Side-chain edits in a nanobody against a DUF5348 domain-containing protein

Target, a DUF5348 domain-containing protein from Desulfallaceae: MEGTLQLKETDSGWRHYILLNNGGHYDLHCGNSLEVQLGEWIPDDEGERFQANNWLPGRYEANLSYDKPKAHLYIGYAAPFGQGLYIVLPMGVKVRIPER

Starting nanobody, numbered sequentially rather than by an antibody scheme: EVQLVESGGGLVQPGGSLRLSCTASGMISHIIAMGWYRQAPGNQRELAATINMFGQKNYADSVKGRFTISRDKNTVYLQMNSLKPEDTAVYYCHLFAFLGSGPGEDYWGQGTQVTVSS

Backbone model:
């Protein structure tokens, strides 16, 4: 399930979601697995440079009590000294829900 | 093989400035984050500054307003102003990156000594 990361205001407050290619919304909840697309595919005439693992896996987190809250990708396995790495995700970045 | 080459450390008087540089070399597919960690004698290594693939910067509270991290391609810089004796430490360059296939991995520099003393 793939699309762009977006933010909407609902009657219940703020919600991050994936805007799917068909126009549908897939709502995100804290703790959901989420992957962020890494860079662009860079074609090479000799047989395009293959980018294995074209997605950065992590966990979606946000504090939705703030106005226009930021979405974070948490990457626990990449944390020096056991501390997680958080990356703020720009709206419009390509994301997907990993298959099981 | 990924290598991190650090430079710019040394001895400086309180109130002085230093600029650290670290260049990542090797076959790197994606740089996710680069930064600087520091370790004073008898202490744990702690974050000083980091910059991620979106250009977002994060600083330890003890250095905010005095240190500035920046990145140009595979090189990360730490401009350290208004240095204090408590900034004395070994500064380690940190890289989190994908090399092509497999999971992202952490890489560390050899460390460069920064000493702030009269």
């Amino acid at each position: 399930m793939e699309g762009t990361l977006q933010l909407k205001e609902t009657d219940s407050g703020w919600r991050h979601y994936i805007l799917l290619n068909n126009g549908g919304h897939y709502d995100l909840h804290c703790g959901n697995s989420l992957e962020v697309q890494l860079g662009e595919w860079i074609p090479d005439d000799e047989g395009e440079r293959f980018q294995a693992n074209n997605w950065l896996p992590g966990r979606y987190e946000a504090n939705l009590s703030y106005d226009k809250p930021k979405a974070h990708l948490y990457i626990g396995y990449a944390a020096p000294f056991g501390q997680g790495l958080y990356i703020v995700l720009p709206m419009g970045v390509k994301v997907r829900i990993p298959e099981r | 093989e990924v290598q991190l080459v650090e430079s710019g450390g040394g001895l400086v008087q309180p109130g002085g400035s230093l600029r650290l540089s670290c260049t990542a070399s090797g076959m790197i597919s994606h740089i996710i984050a680069m930064g600087w960690y520091r370790q004073a004698p008898g202490n744990q290594r702690e974050l000083a500054a980091t910059i991620n693939m979106f250009g977002q910067k994060n600083y330890a509270d003890s250095v905010k307003g005095r240190f500035t991290i920046s990145r140009d391609k595979n090189t990360v810089y730490l401009q350290m102003n208004s240095l204090k004796p408590e900034d004395t430490a070994v500064y380690y360059c940190h890289l989190f990156a994908f090399l092509g296939s497999g999971p992202g991995e952490d890489y560390w520099g050899q460390g460069t000594q920064v000493t702030v003393s009269s």

All structures and binding outcomes described here were computed, not measured.

1. In the I32M variant, predicted recognition of the target was poorer. Neither Ile32 nor Met32, in the binder's CDR1, gave a reliable pose, so the comparison was uncertain and had no explanation in contacts. The starting design remained the template.

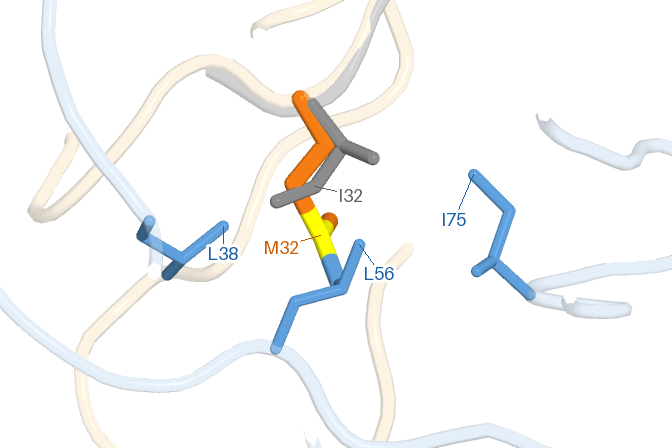
I32M near target Leu38, Leu56 and Ile75, with the old binder laid onto the new pose (old side chain gray, new orange, target residues blue). Dashes in these pictures mark polar contacts in a single prediction; a bond that most other predictions lack is treated as absent in the text.

2. In terms of predicted binding, D106Q was a large improvement over the template. A defined pose emerged where there had been none, with Gln106 of CDR3 resting against target Leu85. Removing a negative charge beside a nonpolar surface may have eased its burial. This variant became the template.

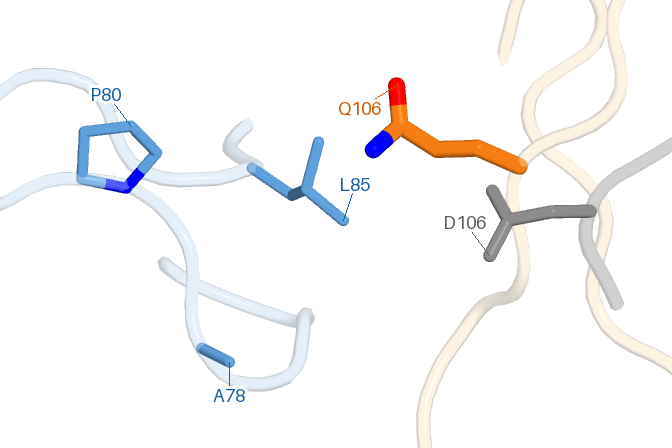
D106Q with target Ala78, Pro80 and Leu85.

3. N52L left the nanobody a stronger predicted binder. In CDR2, Asn52 had only grazed target Val88, whereas Leu52 packed against Leu85 and Ile87, a plausible hydrophobic match for these strand residues. Binder Tyr37, Met53 and Phe54 gained contacts with target Pro80, Ile87 and Val36, respectively, while binder Phe96 and Gln106 left Leu85. The edit was carried forward.

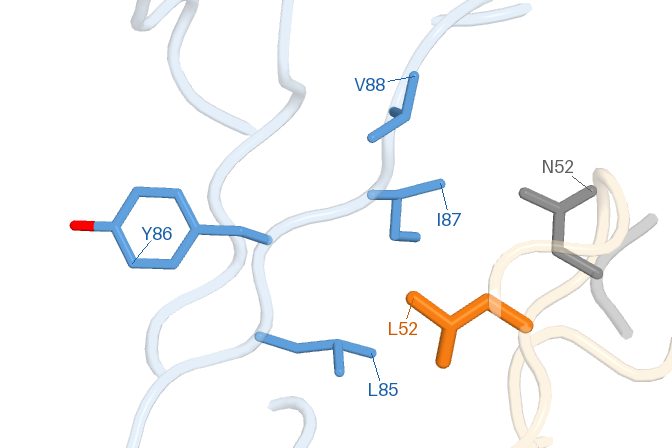
N52L with target Leu85, Tyr86, Ile87 and Val88.

4. For modelled binding to the target, H30E was harmful. His30 of CDR1 had lain against target Leu38 and Gly39, hydrogen-bonding to the Gly39 backbone and to Asn53. Glu30 lost these bonds and most of the packing, which apparently outweighed a new bond from binder Gln106 to the target's Ala78 backbone.

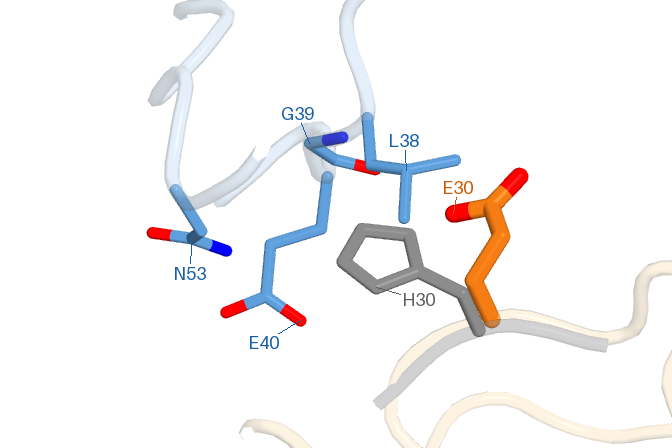
H30E with target Leu38, Gly39, Glu40 and Asn53.

5. In the Q106E variant, predicted recognition was poorer. The template's Gln106 hydrogen-bonded to the backbone of target Tyr77 and packed on Ala79. Glu106, similar in shape but charged and unable to donate a side-chain hydrogen bond, only brushed Ala78, Ala79 and Pro80. Binder Leu52 also lost target Leu85.

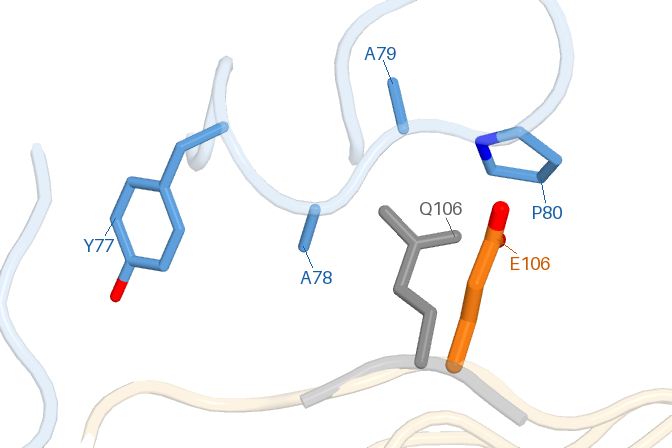
Q106E with target Tyr77, Ala78, Ala79 and Pro80.

6. In terms of predicted binding, F54L was a large step backward from the template. Phe54 of CDR2 had occupied a hydrophobic patch formed by target Val36, Ile87, Leu89, Pro90 and Val93. With Leu54 no dependable pose was found, suggesting that a smaller, nonaromatic side chain could not fill the site.

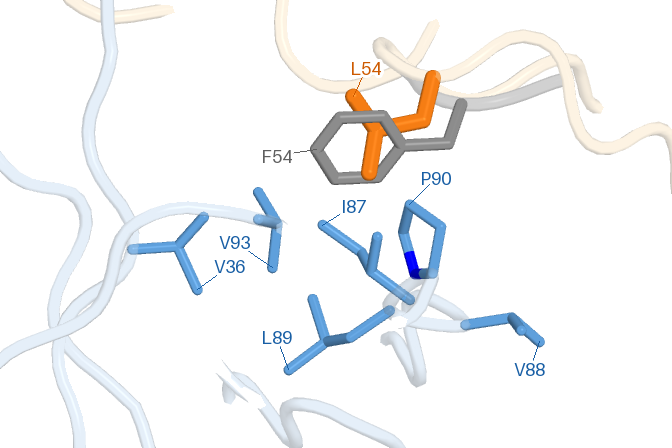
F54L with target Val36, Ile87, Val88, Leu89, Pro90 and Val93.

7. Q106D, a return to the original residue, left the nanobody a weaker predicted binder. Asp106 gave up glutamine's contacts with target Tyr77 and Ala79 and merely skimmed Ala78 and Pro80. Both acidic residues had thus fared badly, suggesting that this target loop disfavored negative charge.

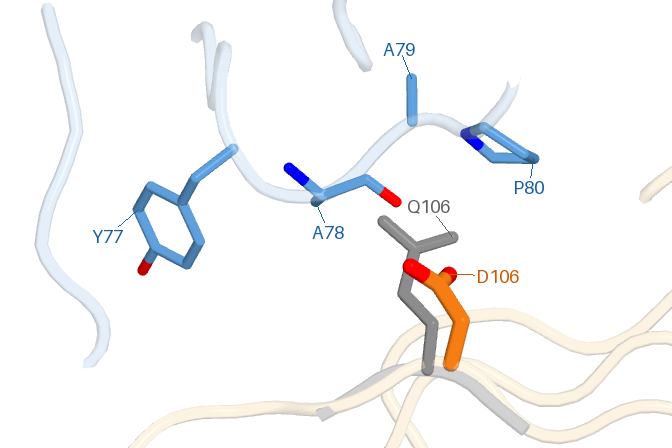
Q106D with target Tyr77, Ala78, Ala79 and Pro80.

8. For computed binding, F96M was harmful. Phe96 of CDR3 had packed against target Ile75, Tyr77 and Ala78. Met96 kept Ala78 and reached Leu85, while binder Pro103 picked up Tyr77. A flexible chain may have served less well here than a rigid, flat ring.

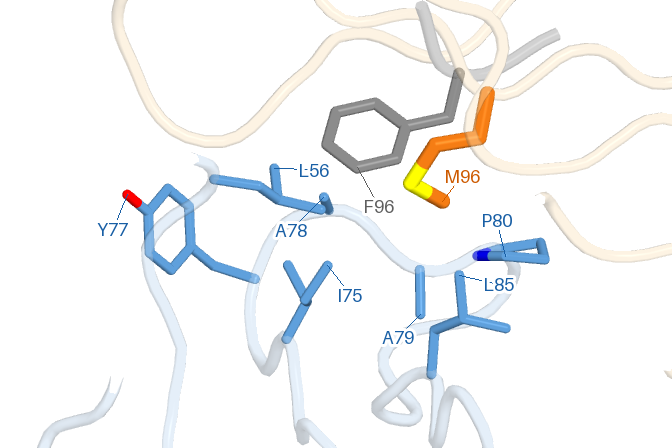
F96M with target Leu56, Ile75, Tyr77, Ala78, Ala79, Pro80 and Leu85.

9. In the F96Y variant, predicted recognition was essentially intact. Of phenylalanine's partners on the target, Tyr96 kept only Ala78. Since methionine had also lost Ile75 and Tyr77, the ring itself seemed to matter more than those contacts. The template kept Phe96.

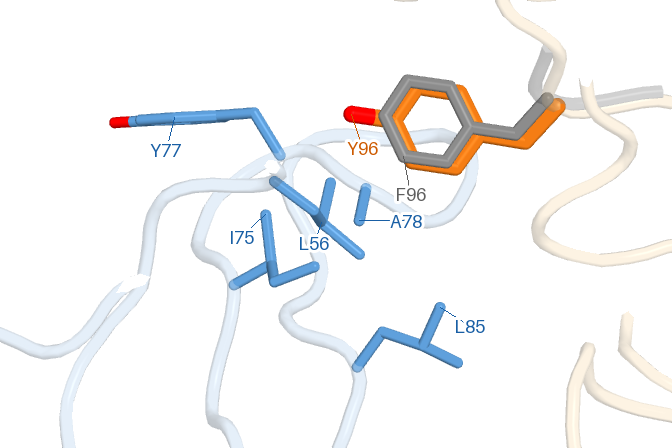
F96Y with target Leu56, Ile75, Tyr77, Ala78 and Leu85.

10. In terms of modelled binding, I32F fell far behind the template. Binder Ile32 had packed against target Leu56, but with Phe32 the complex could not be placed reliably. The ring may have been too bulky for a site suited to a compact, branched side chain, a reading compatible with the uncertain methionine result.

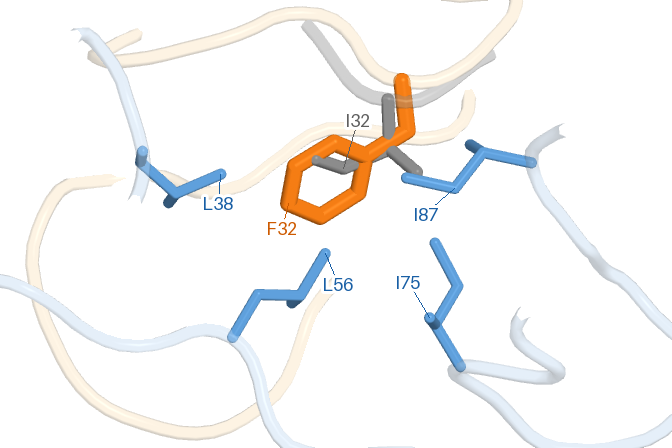
I32F with target Leu38, Leu56, Ile75 and Ile87.

11. F54W left the nanobody a weaker predicted binder. Like phenylalanine, binder Trp54 lay against target Val36, Ile87, Leu89, Pro90 and Val93, so the contacts did not explain the decline. The larger indole preserved the pose, as leucine had not, but perhaps fitted less snugly.

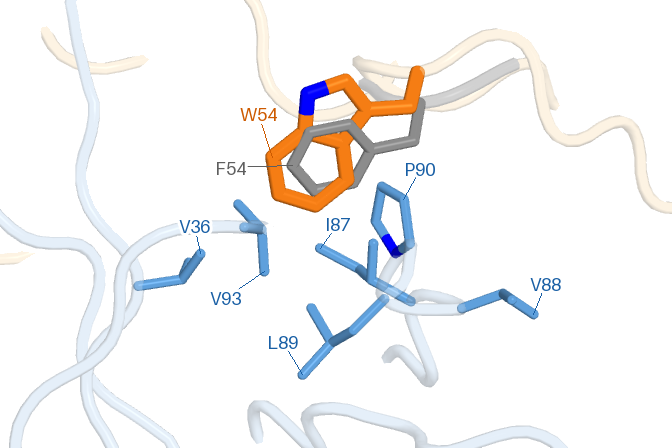
F54W with target Val36, Ile87, Val88, Leu89, Pro90 and Val93.

12. For predicted binding, Q106W was inconsequential. Binder Trp106 hydrogen-bonded to the backbone of target Ala78 instead of Tyr77, and spread across Ala78, Ala79 and Pro80. The loop accommodated a large neutral residue, but the broader packing brought no clear gain, and Gln106 stayed.

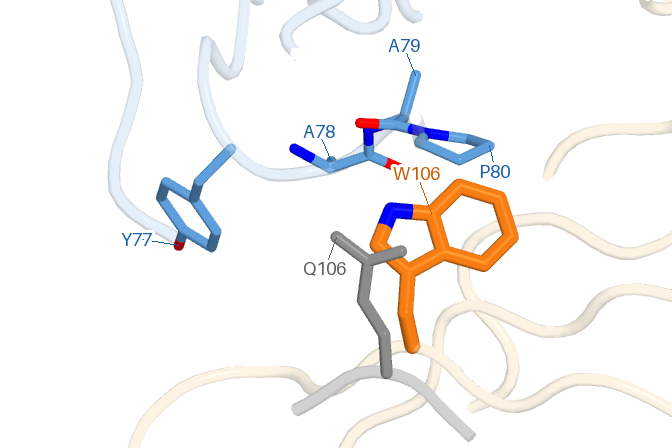
Q106W with target Tyr77, Ala78, Ala79 and Pro80.

13. In the F54K variant, predicted recognition was far poorer. With binder Lys54, no credible pose remained. The patch around target Val36, Ile87 and Leu89 would offer a charged amine little compensation for lost water, and lysine, like leucine, had no ring to cover it.

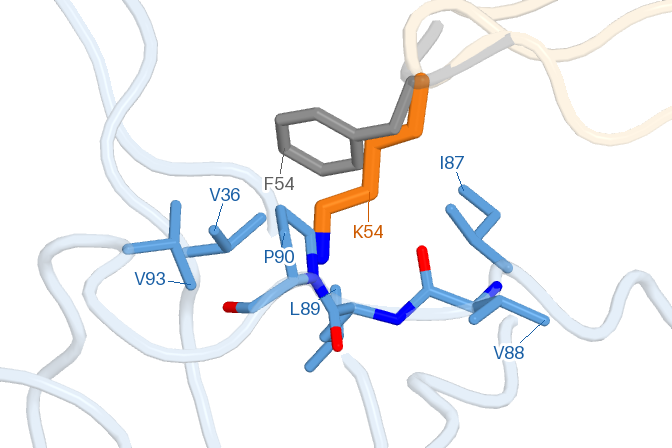
F54K laid onto the template's pose, with target Val36, Ile87, Val88, Leu89, Pro90 and Val93.

14. In terms of computed binding, Q106S was neither a gain nor a loss relative to the template. Binder Ser106 made only glancing contact with target Ala78, so glutamine's hydrogen bond and packing appeared dispensable. Neutrality, more than size, seemed to separate the tolerated residues from aspartate and glutamate. The template was unchanged.

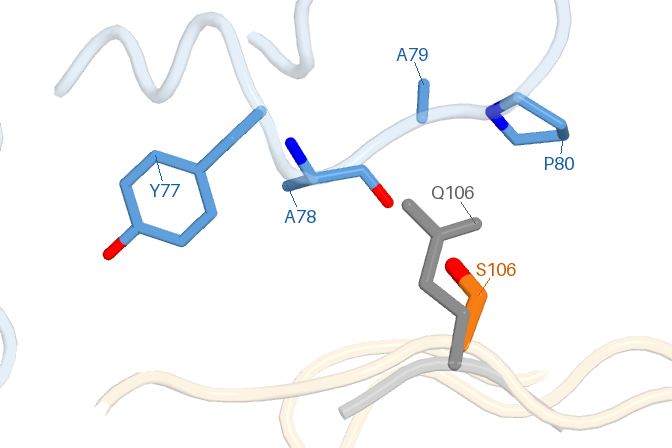
Q106S with target Tyr77, Ala78, Ala79 and Pro80.

15. S29F left the nanobody a stronger predicted binder. Neither Ser29 nor Phe29, in CDR1, touched the target consistently. Elsewhere, binder Lys73 formed a salt bridge with target Glu48 and binder Phe98 packed on target Pro57, while Gln106 lost its packing on Ala79. The effect was presumably indirect, perhaps through the shape of CDR1. This variant became the template.

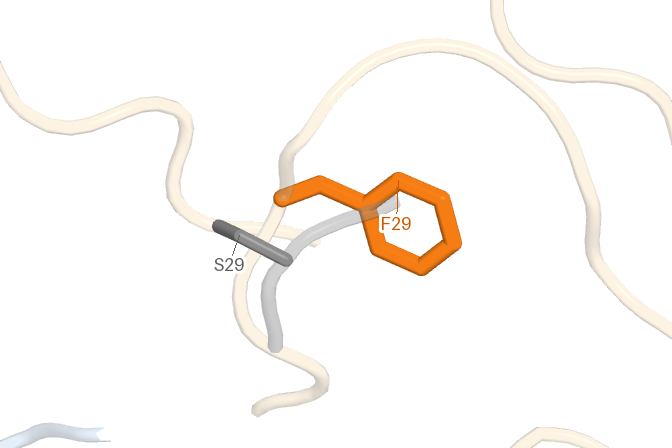
S29F, with no target residue close enough to be drawn.

16. For predicted binding, H30F was harmful. Binder Phe30 kept histidine's packing on target Leu38 and Gly39 but could not hydrogen-bond to Asn53. The Lys73 salt bridge and a bond from Gln106 to the target's Ala79 backbone also disappeared, although binder Phe96 gained Leu85. Taken with H30E, this suggested that the site preferred a ring capable of hydrogen bonding.

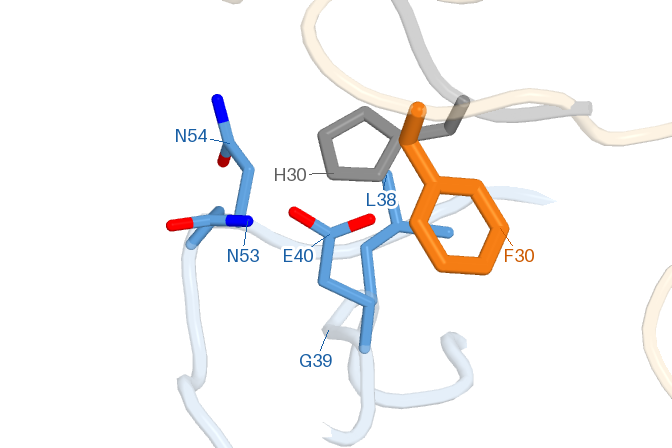
H30F with target Leu38, Gly39, Glu40, Asn53 and Asn54.

17. In the Q56Y variant, predicted recognition was far poorer. Gln56 of CDR2 had both packed on target Val88 and hydrogen-bonded to its backbone, and Tyr56 kept only the packing. Binder Phe96 gained target Ile75 and Leu85, and Phe98 gained target Asn54, but binder Leu52, Lys73 and His94 lost Leu85, Glu48 and Pro80, respectively. The amide had probably helped hold the binder in register on this strand.

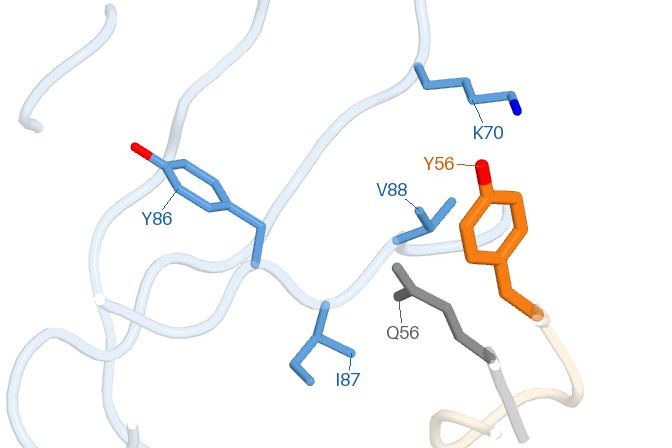
Q56Y with target Lys70, Tyr86, Ile87 and Val88.

The best design carried D106Q, N52L and S29F. It was predicted to bind far better than the starting nanobody, although its modelled interface was only moderately confident.

Final sequence: EVQLVESGGGLVQPGGSLRLSCTASGMIFHIIAMGWYRQAPGNQRELAATILMFGQKNYADSVKGRFTISRDKNTVYLQMNSLKPEDTAVYYCHLFAFLGSGPGEQYWGQGTQVTVSS

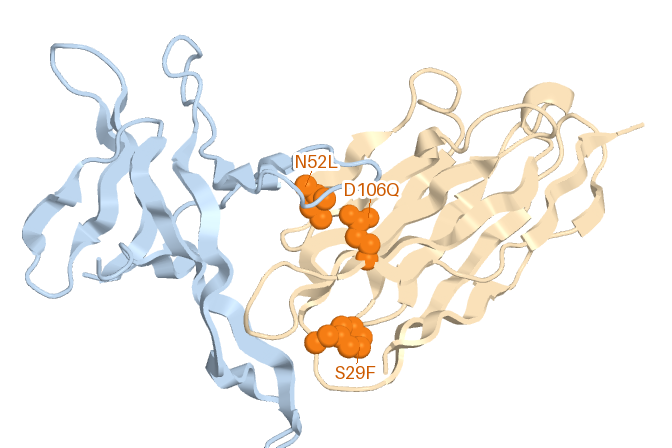
The whole final complex, with the target pale blue, the binder pale orange and the side chains that differ from the start as orange spheres.

Overall, the predictions favored hydrophobic side chains of well-matched size, supported by hydrogen bonds. In CDR2, they favored phenylalanine at binder position 54 for the patch around target Val36 and Leu89, leucine at 52 against Leu85 and Ile87, and glutamine at 56 for the Val88 backbone. In CDR1, they favored histidine at 30 for target Leu38, Gly39 and Asn53, isoleucine at 32 against Leu56, and phenylalanine at 29, away from direct contact. In CDR3, facing the target loop from Tyr77 to Pro80, they favored phenylalanine or tyrosine at 96 and a neutral residue at 106. Binder Tyr37, Arg45 and Trp108 also packed on the target's Pro80 and Phe81 region, and Lys73 paired with Glu48, but these framework positions were never varied.

The predictions argued against acidic residues at binder positions 30 and 106, against losing the hydrogen bonds at 30 or the ring at 96, and against enlarging the ring at 54. The heaviest predicted penalties came from leucine or lysine at 54, phenylalanine at 32 and tyrosine at 56.